Designing a nanobody against a bacterial Rrf2 family transcriptional regulator

The starting design is a nanobody of 115 residues: QLQLVESGGGLVQAGGSMRLSCAASRNIYGLDMGWHRQAPGKQRELVAKILVDNTKYADSVKGRFTISRDNTKNTVYLQMNSLKVEDTAVYYCAAQSFFSRKAYWGQGTQVTVSS

Its target is a bacterial transcriptional regulator of the Rrf2 family: MSYSLSLSKAILVVIFVSDKIQQGMFDFLPTKTIAEVINIPRPTLVKILQNLSRVGILETKEGKNGGVRLAKSPKELTVLDIFNAMESDKSLFQTSFNILAEGGRPDKAQESVAQLLNSAEREMKKTLATKTIAEILEEMS

This is the structural model for those sequences.
Amino acid sequence: MSYSLSLSKAILVVIFVSDKIQQGMFDFLPTKTIAEVINIPRPTLVKILQNLSRVGILETKEGKNGGVRLAKSPKELTVLDIFNAMESDKSLFQTSFNILAEGGRPDKAQESVAQLLNSAEREMKKTLATKTIAEILEEMS
Amino acid sequence: QLQLVESGGGLVQAGGSMRLSCAASRNIYGLDMGWHRQAPGKQRELVAKILVDNTKYADSVKGRFTISRDNTKNTVYLQMNSLKVEDTAVYYCAAQSFFSRKAYWGQGTQVTVSS
């Protein structure tokens, strides 16, 4: 699965959970309902839910009336928060190269590429931090 | 476009039962399906909703009404038991897609409960 597709699915899952809880149909949204309405394979959905729960974006309840719900207000939850949950602690770009060049250290070209990619990552994250889940829900209206 | 056609309404005595049907023009799987009602001079109110296997009922009908669906027939049902005069209303079938955000309504079917 491509990197951008997994993030898009995670954002959509959070939006769906927020929408259905707000509508008062569920206290916790069952995993089966999410998988079937959004048409996400169960293994993919489980991985998304685990990542989101690990960092406190979702909370879970086991049992017959269980499922997931937001642990944070949609007004306080940014797209960057979802991005960070899906990408764990790793940088978007792998800029730490273990290239054994003559002399055993990175050259000027490698440093220049790393600086460019780190700057691109910062600008992308800045953009993702500007949009909350509440704002996306409002735009959908 | 999704078209919804209600049927099964009519006159029934208090304490009686009636089943409403809502035929959809295409697949309803994954849609928020529901029944609403509007009594004369009153606002339209939710009666029951179904999404996949999950249901929700208005307090006034809980235990007496049952919403269900048959995906092979693209049909949603409302089984109404122990009917009361205050259940008299026009009953509307409704559907909403999460993705398109569009709501679809049927034309309504009259249910009249006589004492």
């Amino acid at each position: 699965m491509s990197y951008s597709l997994s993030l898009s699915k995670a954002i959509l899952v959070v939006i769906f959970v927020s929408d259905k809880i707000q509508q008062g149909m569920f206290d916790f949204l069952p995993t089966k309902t999410i998988a079937e309405v959004i048409n996400i394979p169960r293994p993919t959905l489980v991985k998304i839910l685990q990542n989101l729960s690990r960092v406190g974006i979702l909370e879970t309840k086991e049992g017959k009336n269980g499922g997931v719900r937001l642990a944070k207000s949609p007004k306080e939850l940014t797209v960057l928060d979802i991005f960070n949950a899906m990408e764990s602690d790793k940088s978007l770009f792998q800029t730490s190269f273990n290239i054994l060049a003559e002399g055993g250290r990175p050259d000027k070209a490698q440093e220049s590429v790393a600086q460019l990619l780190n700057s691109a990552e910062r600008e992308m994250k800045k953009t993702l931090a500007t949009k909350t889940i509440a704002e996306i829900l409002e735009e959908m209206s | 476009q999704l078209q919804l056609v209600e049927s099964g309404g009519g006159l029934v005595q208090a304490g009686g039962s009636m089943r409403l049907s809502c035929a959809a023009s295409r697949n309803i799987y994954g849609l928020d399906m529901g029944w609403h009602r509007q009594a004369p001079g009153k606002q339209r109110e939710l009666v029951a909703k179904i999404l996949v296997d999950n249901t929700k009922y208005a307090d006034s009908v809980k235990g007496r009404f049952t919403i269900s669906r048959d995906n092979t027939k693209n049909t949603v049902y409302l089984q109404m038991n122990s009917l009361k005069v205050e259940d008299t209303a026009v009953y509307y079938c409704a559907a909403q897609s999460f993705f398109s955000r569009k709501a679809y309504w049927g034309q309504g079917t009259q249910v009249t409960v006589s004492s």

All three binding loops of the nanobody meet a largely helical surface. In CDR1, Tyr29 hydrogen-bonds to target Glu36 and Asp32 pairs with target Lys20. CDR2 lies across the target's Met25 and Phe26 loop and the helix bearing Thr33 and Val37. In CDR3, Phe98 rests in a mostly hydrophobic patch and Arg101 pairs with target Asp19.

Every structure and binding outcome here is predicted by computation, and none has been measured. Residues are numbered sequentially along each chain, without an antibody numbering scheme. All mutations are in the nanobody, and each round is compared with the parent sequence, the best design up to that point.

1. What follows from Gly30→Thr and Ser100→Glu, when Gly30 only grazes target Val37 and Ser100 has no lasting contact? The pair is expected to enhance affinity, and both mutations enter the parent sequence. Thr30 now rests against target Val37, while Glu100 finds no partner and the nanobody's Val52 leaves target Glu36. Threonine may fill a gap that glycine leaves open, though its effect cannot be separated from that of Glu100.

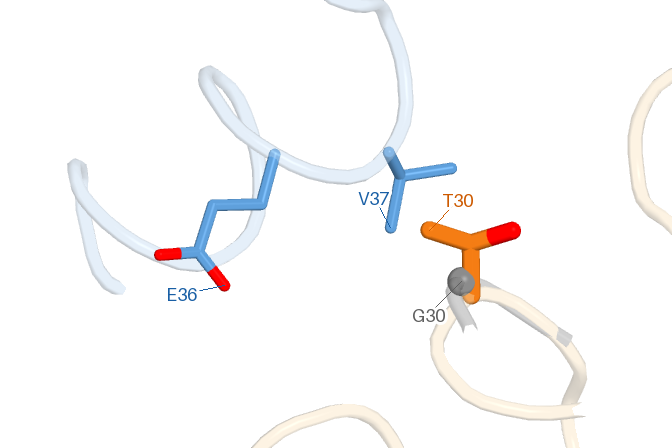
Gly30→Thr beside target Glu36 and Val37, with the old side chain gray, the new one orange and target residues blue. Only one of the repeated predictions is pictured each time, with dashes for its possible hydrogen bonds; the text follows the consensus of the predictions, so the two can differ.

2. Tyr29 hydrogen-bonds to target Glu36, Lys49 brushes target Gln23 and Met25, and Arg101 forms a salt bridge with target Asp19 while leaning on Met140. How do Tyr29→Asn, Lys49→Val and Arg101→Asp fare? They are expected to reduce affinity and are dropped. Val49 settles against target Met25, but Asn29 loses contact and Asp101 only skims target Met140. The lost polar bonds, and an acid placed near target Asp19, probably outweigh the new packing.

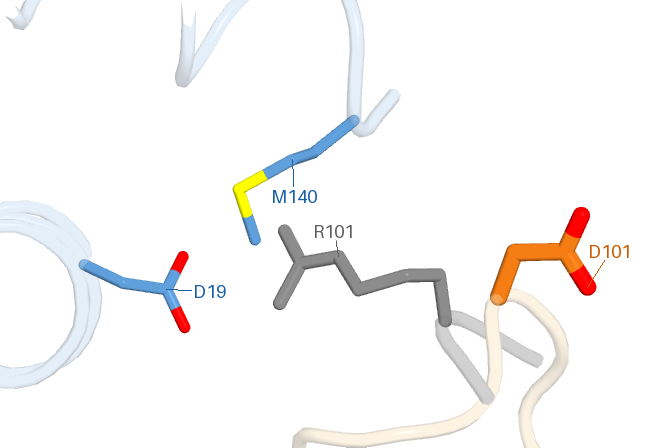
Arg101→Asp with target Asp19 and Met140.

3. Asp32 pairs with target Lys20, Lys49 lightly meets target Gln23 and Met25, and Lys56 lies along target Gly24 and Met25, bonding to the glycine's backbone. What do Asp32→Glu, Lys49→Val and Lys56→Tyr do? Enhanced affinity is expected, and all three are carried forward. Glu32 keeps the salt bridge, and Val49 and Tyr56 both press on target Met25. Elsewhere, Leu51 stops packing against target Met25, as does Arg101 against target Met140. A nonpolar methionine plausibly suits valine and an aromatic ring better than lysines, though the longer acid may also help.

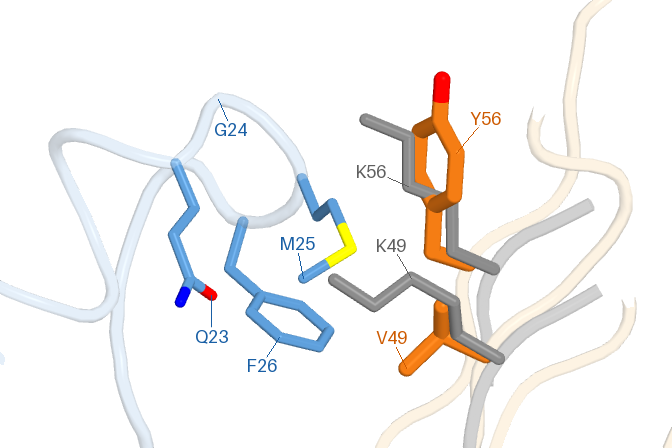
Lys56→Tyr and Lys49→Val around target Gln23, Gly24, Met25 and Phe26.

4. Thr30 now touches target Glu36 and Val37, Val49 touches target Met25, and Arg101 hydrogen-bonds to the backbone of target Met140. What comes of Thr30→Gly, Val49→Lys and Arg101→Ser? This round is expected to reduce affinity sharply, so the parent sequence stands. Gly30 scarcely reaches target Val37 and Ser101 has no stable partner, although Lys49 still lies against target Met25. Lost contacts in CDR1 and CDR3 may add to the cost of a charge beside methionine.

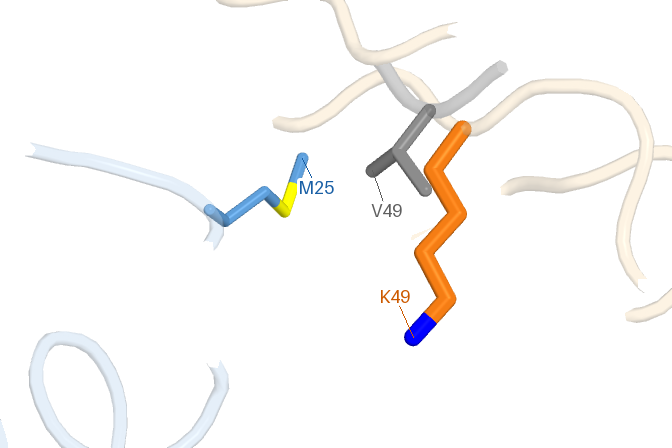
Val49→Lys next to target Met25.

5. Asn54 sits against target Phe26 and Pro30 and hydrogen-bonds to target Thr33, while Leu31 and Lys102 make no consistent contact. How does the design respond to Leu31→Asp, Asn54→Val and Lys102→Glu? The set is expected to enhance affinity and joins the parent sequence. Val54 gives up the hydrogen bond but stays against both rings, and the nanobody's Asp53 gains packing with target Lys32. Valine may better match this nonpolar spot. Asp31 and Glu102 do not engage the target, so contacts cannot explain any part they play.

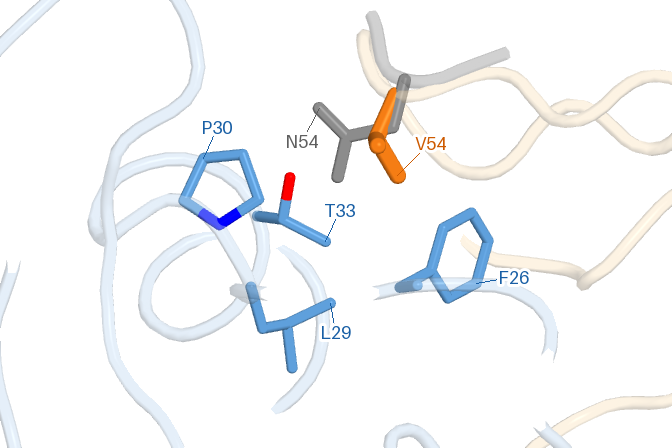
Asn54→Val among target Phe26, Leu29, Pro30 and Thr33.

6. Val54 meets target Phe26 and Pro30, Phe98 nestles among target Leu12, Ile15, Phe16, Asp19 and Met140, and Arg101 bonds to the target backbone at Glu139 and Met140. What happens with Val54→Phe, Phe98→Met and Arg101→Ile? A large reduction in affinity is expected, and none is kept. Phe54 retains only target Phe26, Met98 shifts to target Phe16, Val37 and Ile38, and Ile101 touches target Met140 without hydrogen bonding. Poorer filling of the hydrophobic patch and the missing backbone bonds are both likely costs.

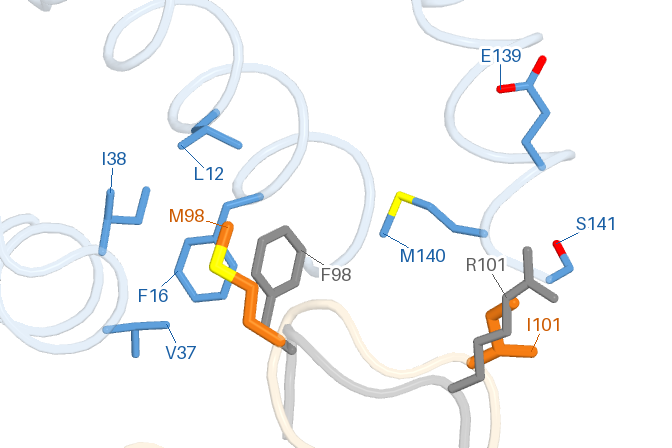
Phe98→Met and Arg101→Ile with target Leu12, Phe16, Val37, Ile38, Glu139 and Met140.

7. With Tyr29 lying against target Glu36 and Met33 lacking a regular partner, what is the effect of Tyr29→Arg and Met33→Val? Predicted affinity is about unchanged, and the parent sequence stays. Arg29 forms a salt bridge with target Glu36, while Val33 remains uninvolved. The new charge pair may be worth little more than the ring contact it replaces, since charged groups must shed water to meet.

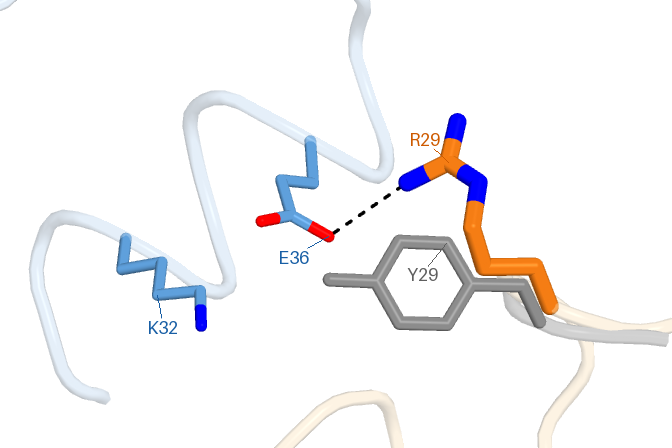
Tyr29→Arg near target Lys32 and Glu36.

8. Glu32 pairs with target Lys20 and hydrogen-bonds to target Gln23, Val49 meets target Met25, and Leu51 fits among target Lys20, Thr33 and Val37. Where do Glu32→Asp, Val49→Ile and Leu51→Ala lead? They are expected to reduce affinity greatly and are discarded. The variant cannot be placed reliably on the target, so its contacts are unknown. Losing leucine's bulk is a reasonable suspect, since Asp32 made its salt bridge in the starting design, but no mutation is tested alone.

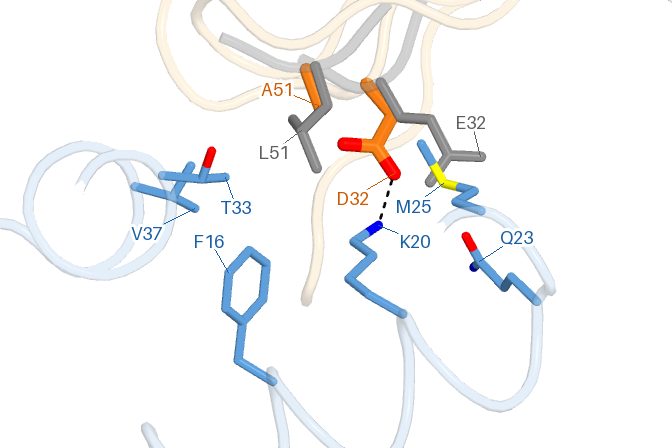
Glu32→Asp and Leu51→Ala with target Lys20, Gln23, Thr33 and Val37.

9. Val52 contacts target Thr33 and Glu36, Thr55 grazes target Phe26, and Phe98 occupies the patch around target Phe16. What results from Val52→Thr, Thr55→Val and Phe98→Trp? Affinity is expected to stay roughly level, and the mutations are not adopted. Thr52 hydrogen-bonds to target Thr33, and Val55 remains marginal. Trp98 covers much the same patch, reaches target Ile38 and hydrogen-bonds to target Asp19. A larger aromatic ring appears to fit, while the new bonds may merely replace bonds to water.

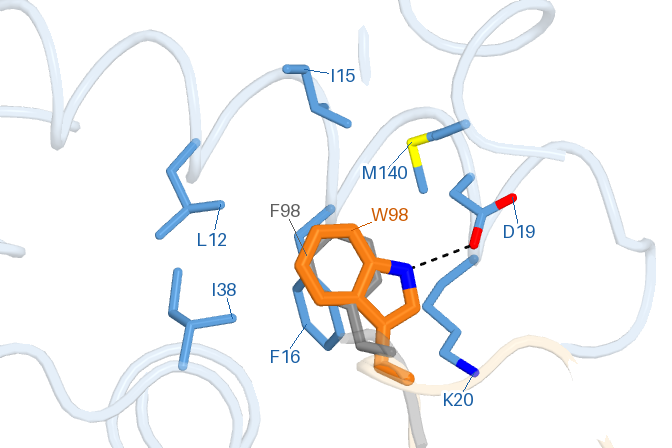
Phe98→Trp among target Leu12, Ile15, Phe16, Asp19, Ile38 and Met140.

10. How do Thr30→Trp and Val49→Leu perform, given that Thr30 rests on target Glu36 and Val37 and Val49 on target Met25? Reduced affinity is expected, leaving the parent sequence in place. Trp30 touches target Glu36 and bonds to its backbone but loses target Val37, and the nanobody's Val52 parts from that glutamate. Leu49 reaches target Met25 and Phe26. Tryptophan may be too bulky for threonine's niche, though leucine could share the cost.

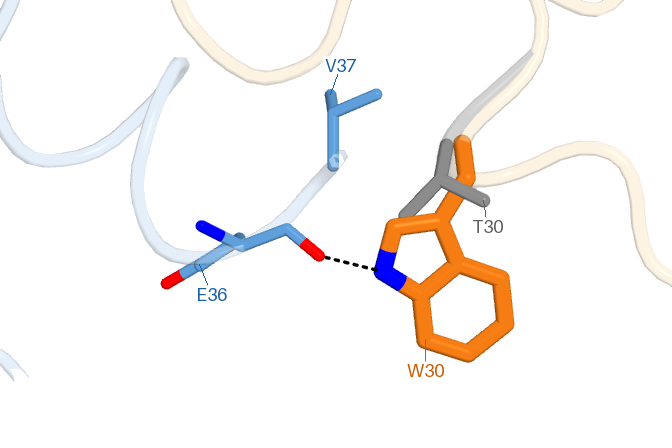
Thr30→Trp beside target Glu36 and Val37.

11. Thr30 adjoins target Glu36 and Val37, Tyr56 covers target Met25, and Phe99 leans on target Ile38. What do Thr30→Val, Tyr56→Met and Phe99→Trp bring? The combination is expected to reduce affinity and is set aside. Each new side chain keeps its predecessor's partners, so the contacts do not explain the decline.

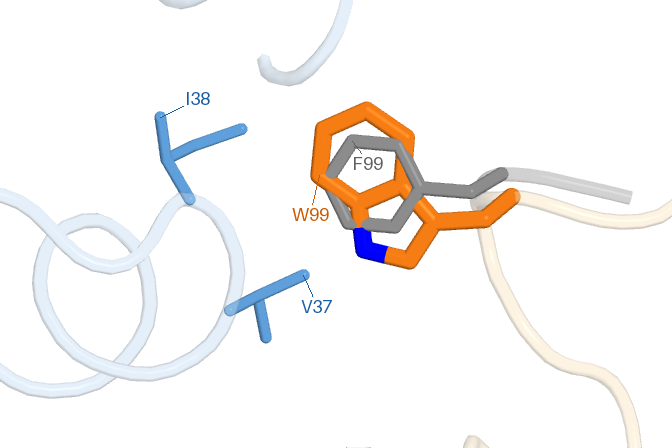
Phe99→Trp with target Val37 and Ile38.

12. Glu32 bonds with target Lys20 and Gln23, Val49 touches target Met25, and Phe98 fills the patch around target Leu12 and Phe16. What is the outcome of Glu32→Tyr, Val49→Leu and Phe98→Met? Expected affinity is much reduced, and the parent sequence is retained. No dependable binding arrangement emerges. Tyrosine cannot supply the charge that pairs with target Lys20, and Met98 also featured in the steep decline of round 6, so either or both may matter.

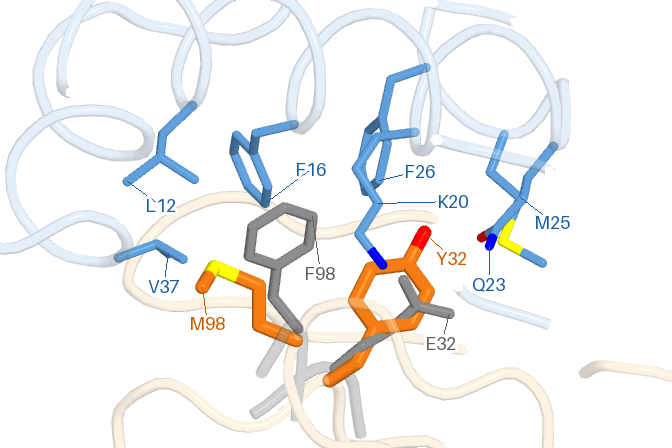
Phe98→Met and Glu32→Tyr with target Leu12, Phe16, Lys20 and Gln23.

13. Tyr29 meets target Glu36, Val52 meets target Thr33 and Glu36, and Arg101 bonds to the backbone of target Glu139 and Met140. How do Tyr29→Arg, Val52→Tyr and Arg101→Lys compare? They are expected to leave affinity much the same and are not carried forward. Arg29 again pairs with target Glu36, Tyr52 extends to target Lys32, and Lys101 bonds to the backbone of target Ser141. Another long, positive side chain seems able to stand in for arginine at the target's C-terminus.

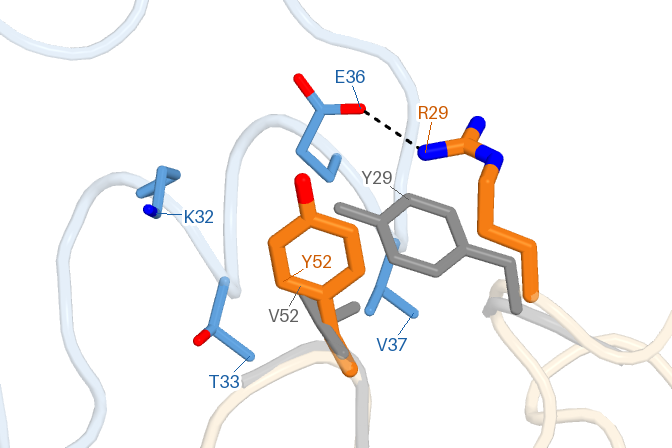
Val52→Tyr and Tyr29→Arg along target Lys32, Thr33, Glu36 and Val37.

14. Leu51 lies among target Lys20, Thr33 and Val37, Tyr56 lies on target Met25, and Arg101 holds the target's C-terminal backbone. What follows Leu51→Arg, Tyr56→Trp and Arg101→Lys? These mutations are expected to reduce affinity severely and are rejected. The prediction gives no trustworthy placement of the nanobody. Lys101 appeared tolerable in round 13, which points toward a long, charged arginine crowding leucine's site beside target Lys20, although Trp56 may contribute.

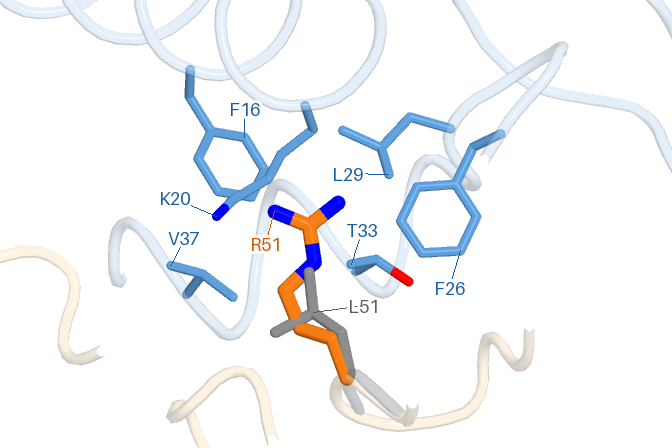
Leu51→Arg, with the variant laid onto the parent's pose, near target Phe16, Lys20, Phe26, Thr33 and Val37.

15. Tyr29 touches target Glu36, Asp31 has no settled contact, and Val49 touches target Met25. What do Tyr29→Arg, Asp31→Met and Val49→Lys produce? A reduction in affinity is expected, so the parent sequence holds. Arg29 pairs with target Glu36, Met31 stays unengaged, and Lys49 lies against target Met25. Because Arg29 accompanied little change in rounds 7 and 13, the likelier causes are a charge beside the methionine or an indirect effect of losing Asp31.

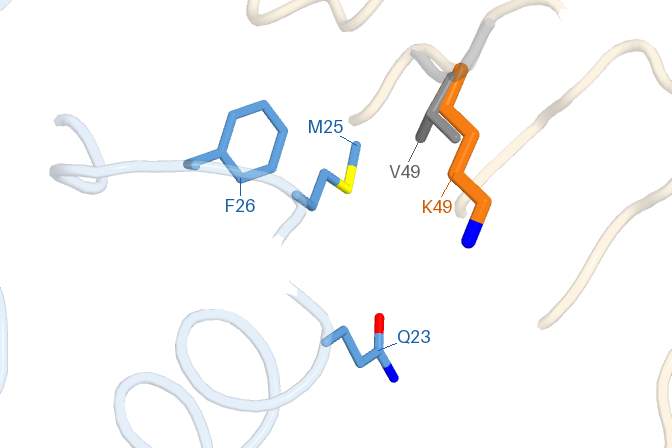
Val49→Lys with target Gln23, Met25 and Phe26.

The best design overall comes from round 5. It carries Gly30→Thr, Leu31→Asp, Asp32→Glu, Lys49→Val, Asn54→Val, Lys56→Tyr, Ser100→Glu and Lys102→Glu, which together are expected to enhance affinity greatly over the start. Its interface is modelled with confidence, and its sequence is: QLQLVESGGGLVQAGGSMRLSCAASRNIYTDEMGWHRQAPGKQRELVAVILVDVTYYADSVKGRFTISRDNTKNTVYLQMNSLKVEDTAVYYCAAQSFFEREAYWGQGTQVTVSS

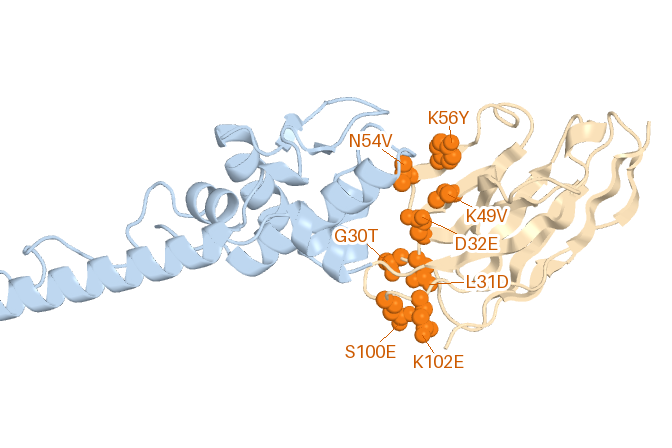
The whole final complex, with the target pale blue, the nanobody pale orange and side chains that differ from the start as orange spheres.

Against this target, the predictions favor nonpolar contacts supported by matched charges, though each preference is inferred from mutations made in groups. The nanobody does best with Leu51 against target Lys20, Thr33 and Val37, an aromatic ring at position 98 in the patch around target Phe16, and Phe99 on target Ile38. Val49 and Tyr56, with framework Leu46, surround target Met25, while compact Val54 suits target Phe26 and Pro30 and Thr30 suits target Val37.

The favored charges are acids at nanobody positions 32 and 53, facing target Lys20 and Lys32, and arginine or lysine at 101 for the target's C-terminal backbone. Nanobody positions 29 and 52 appear more forgiving, accepting arginine at 29 and threonine or tyrosine at 52. For predicted affinity, the changes to avoid in the nanobody are shrinking or charging Leu51, removing the acid at 32, and placing methionine at 98, lysine at 49, glycine or tryptophan at 30, or a short or nonpolar side chain at 101.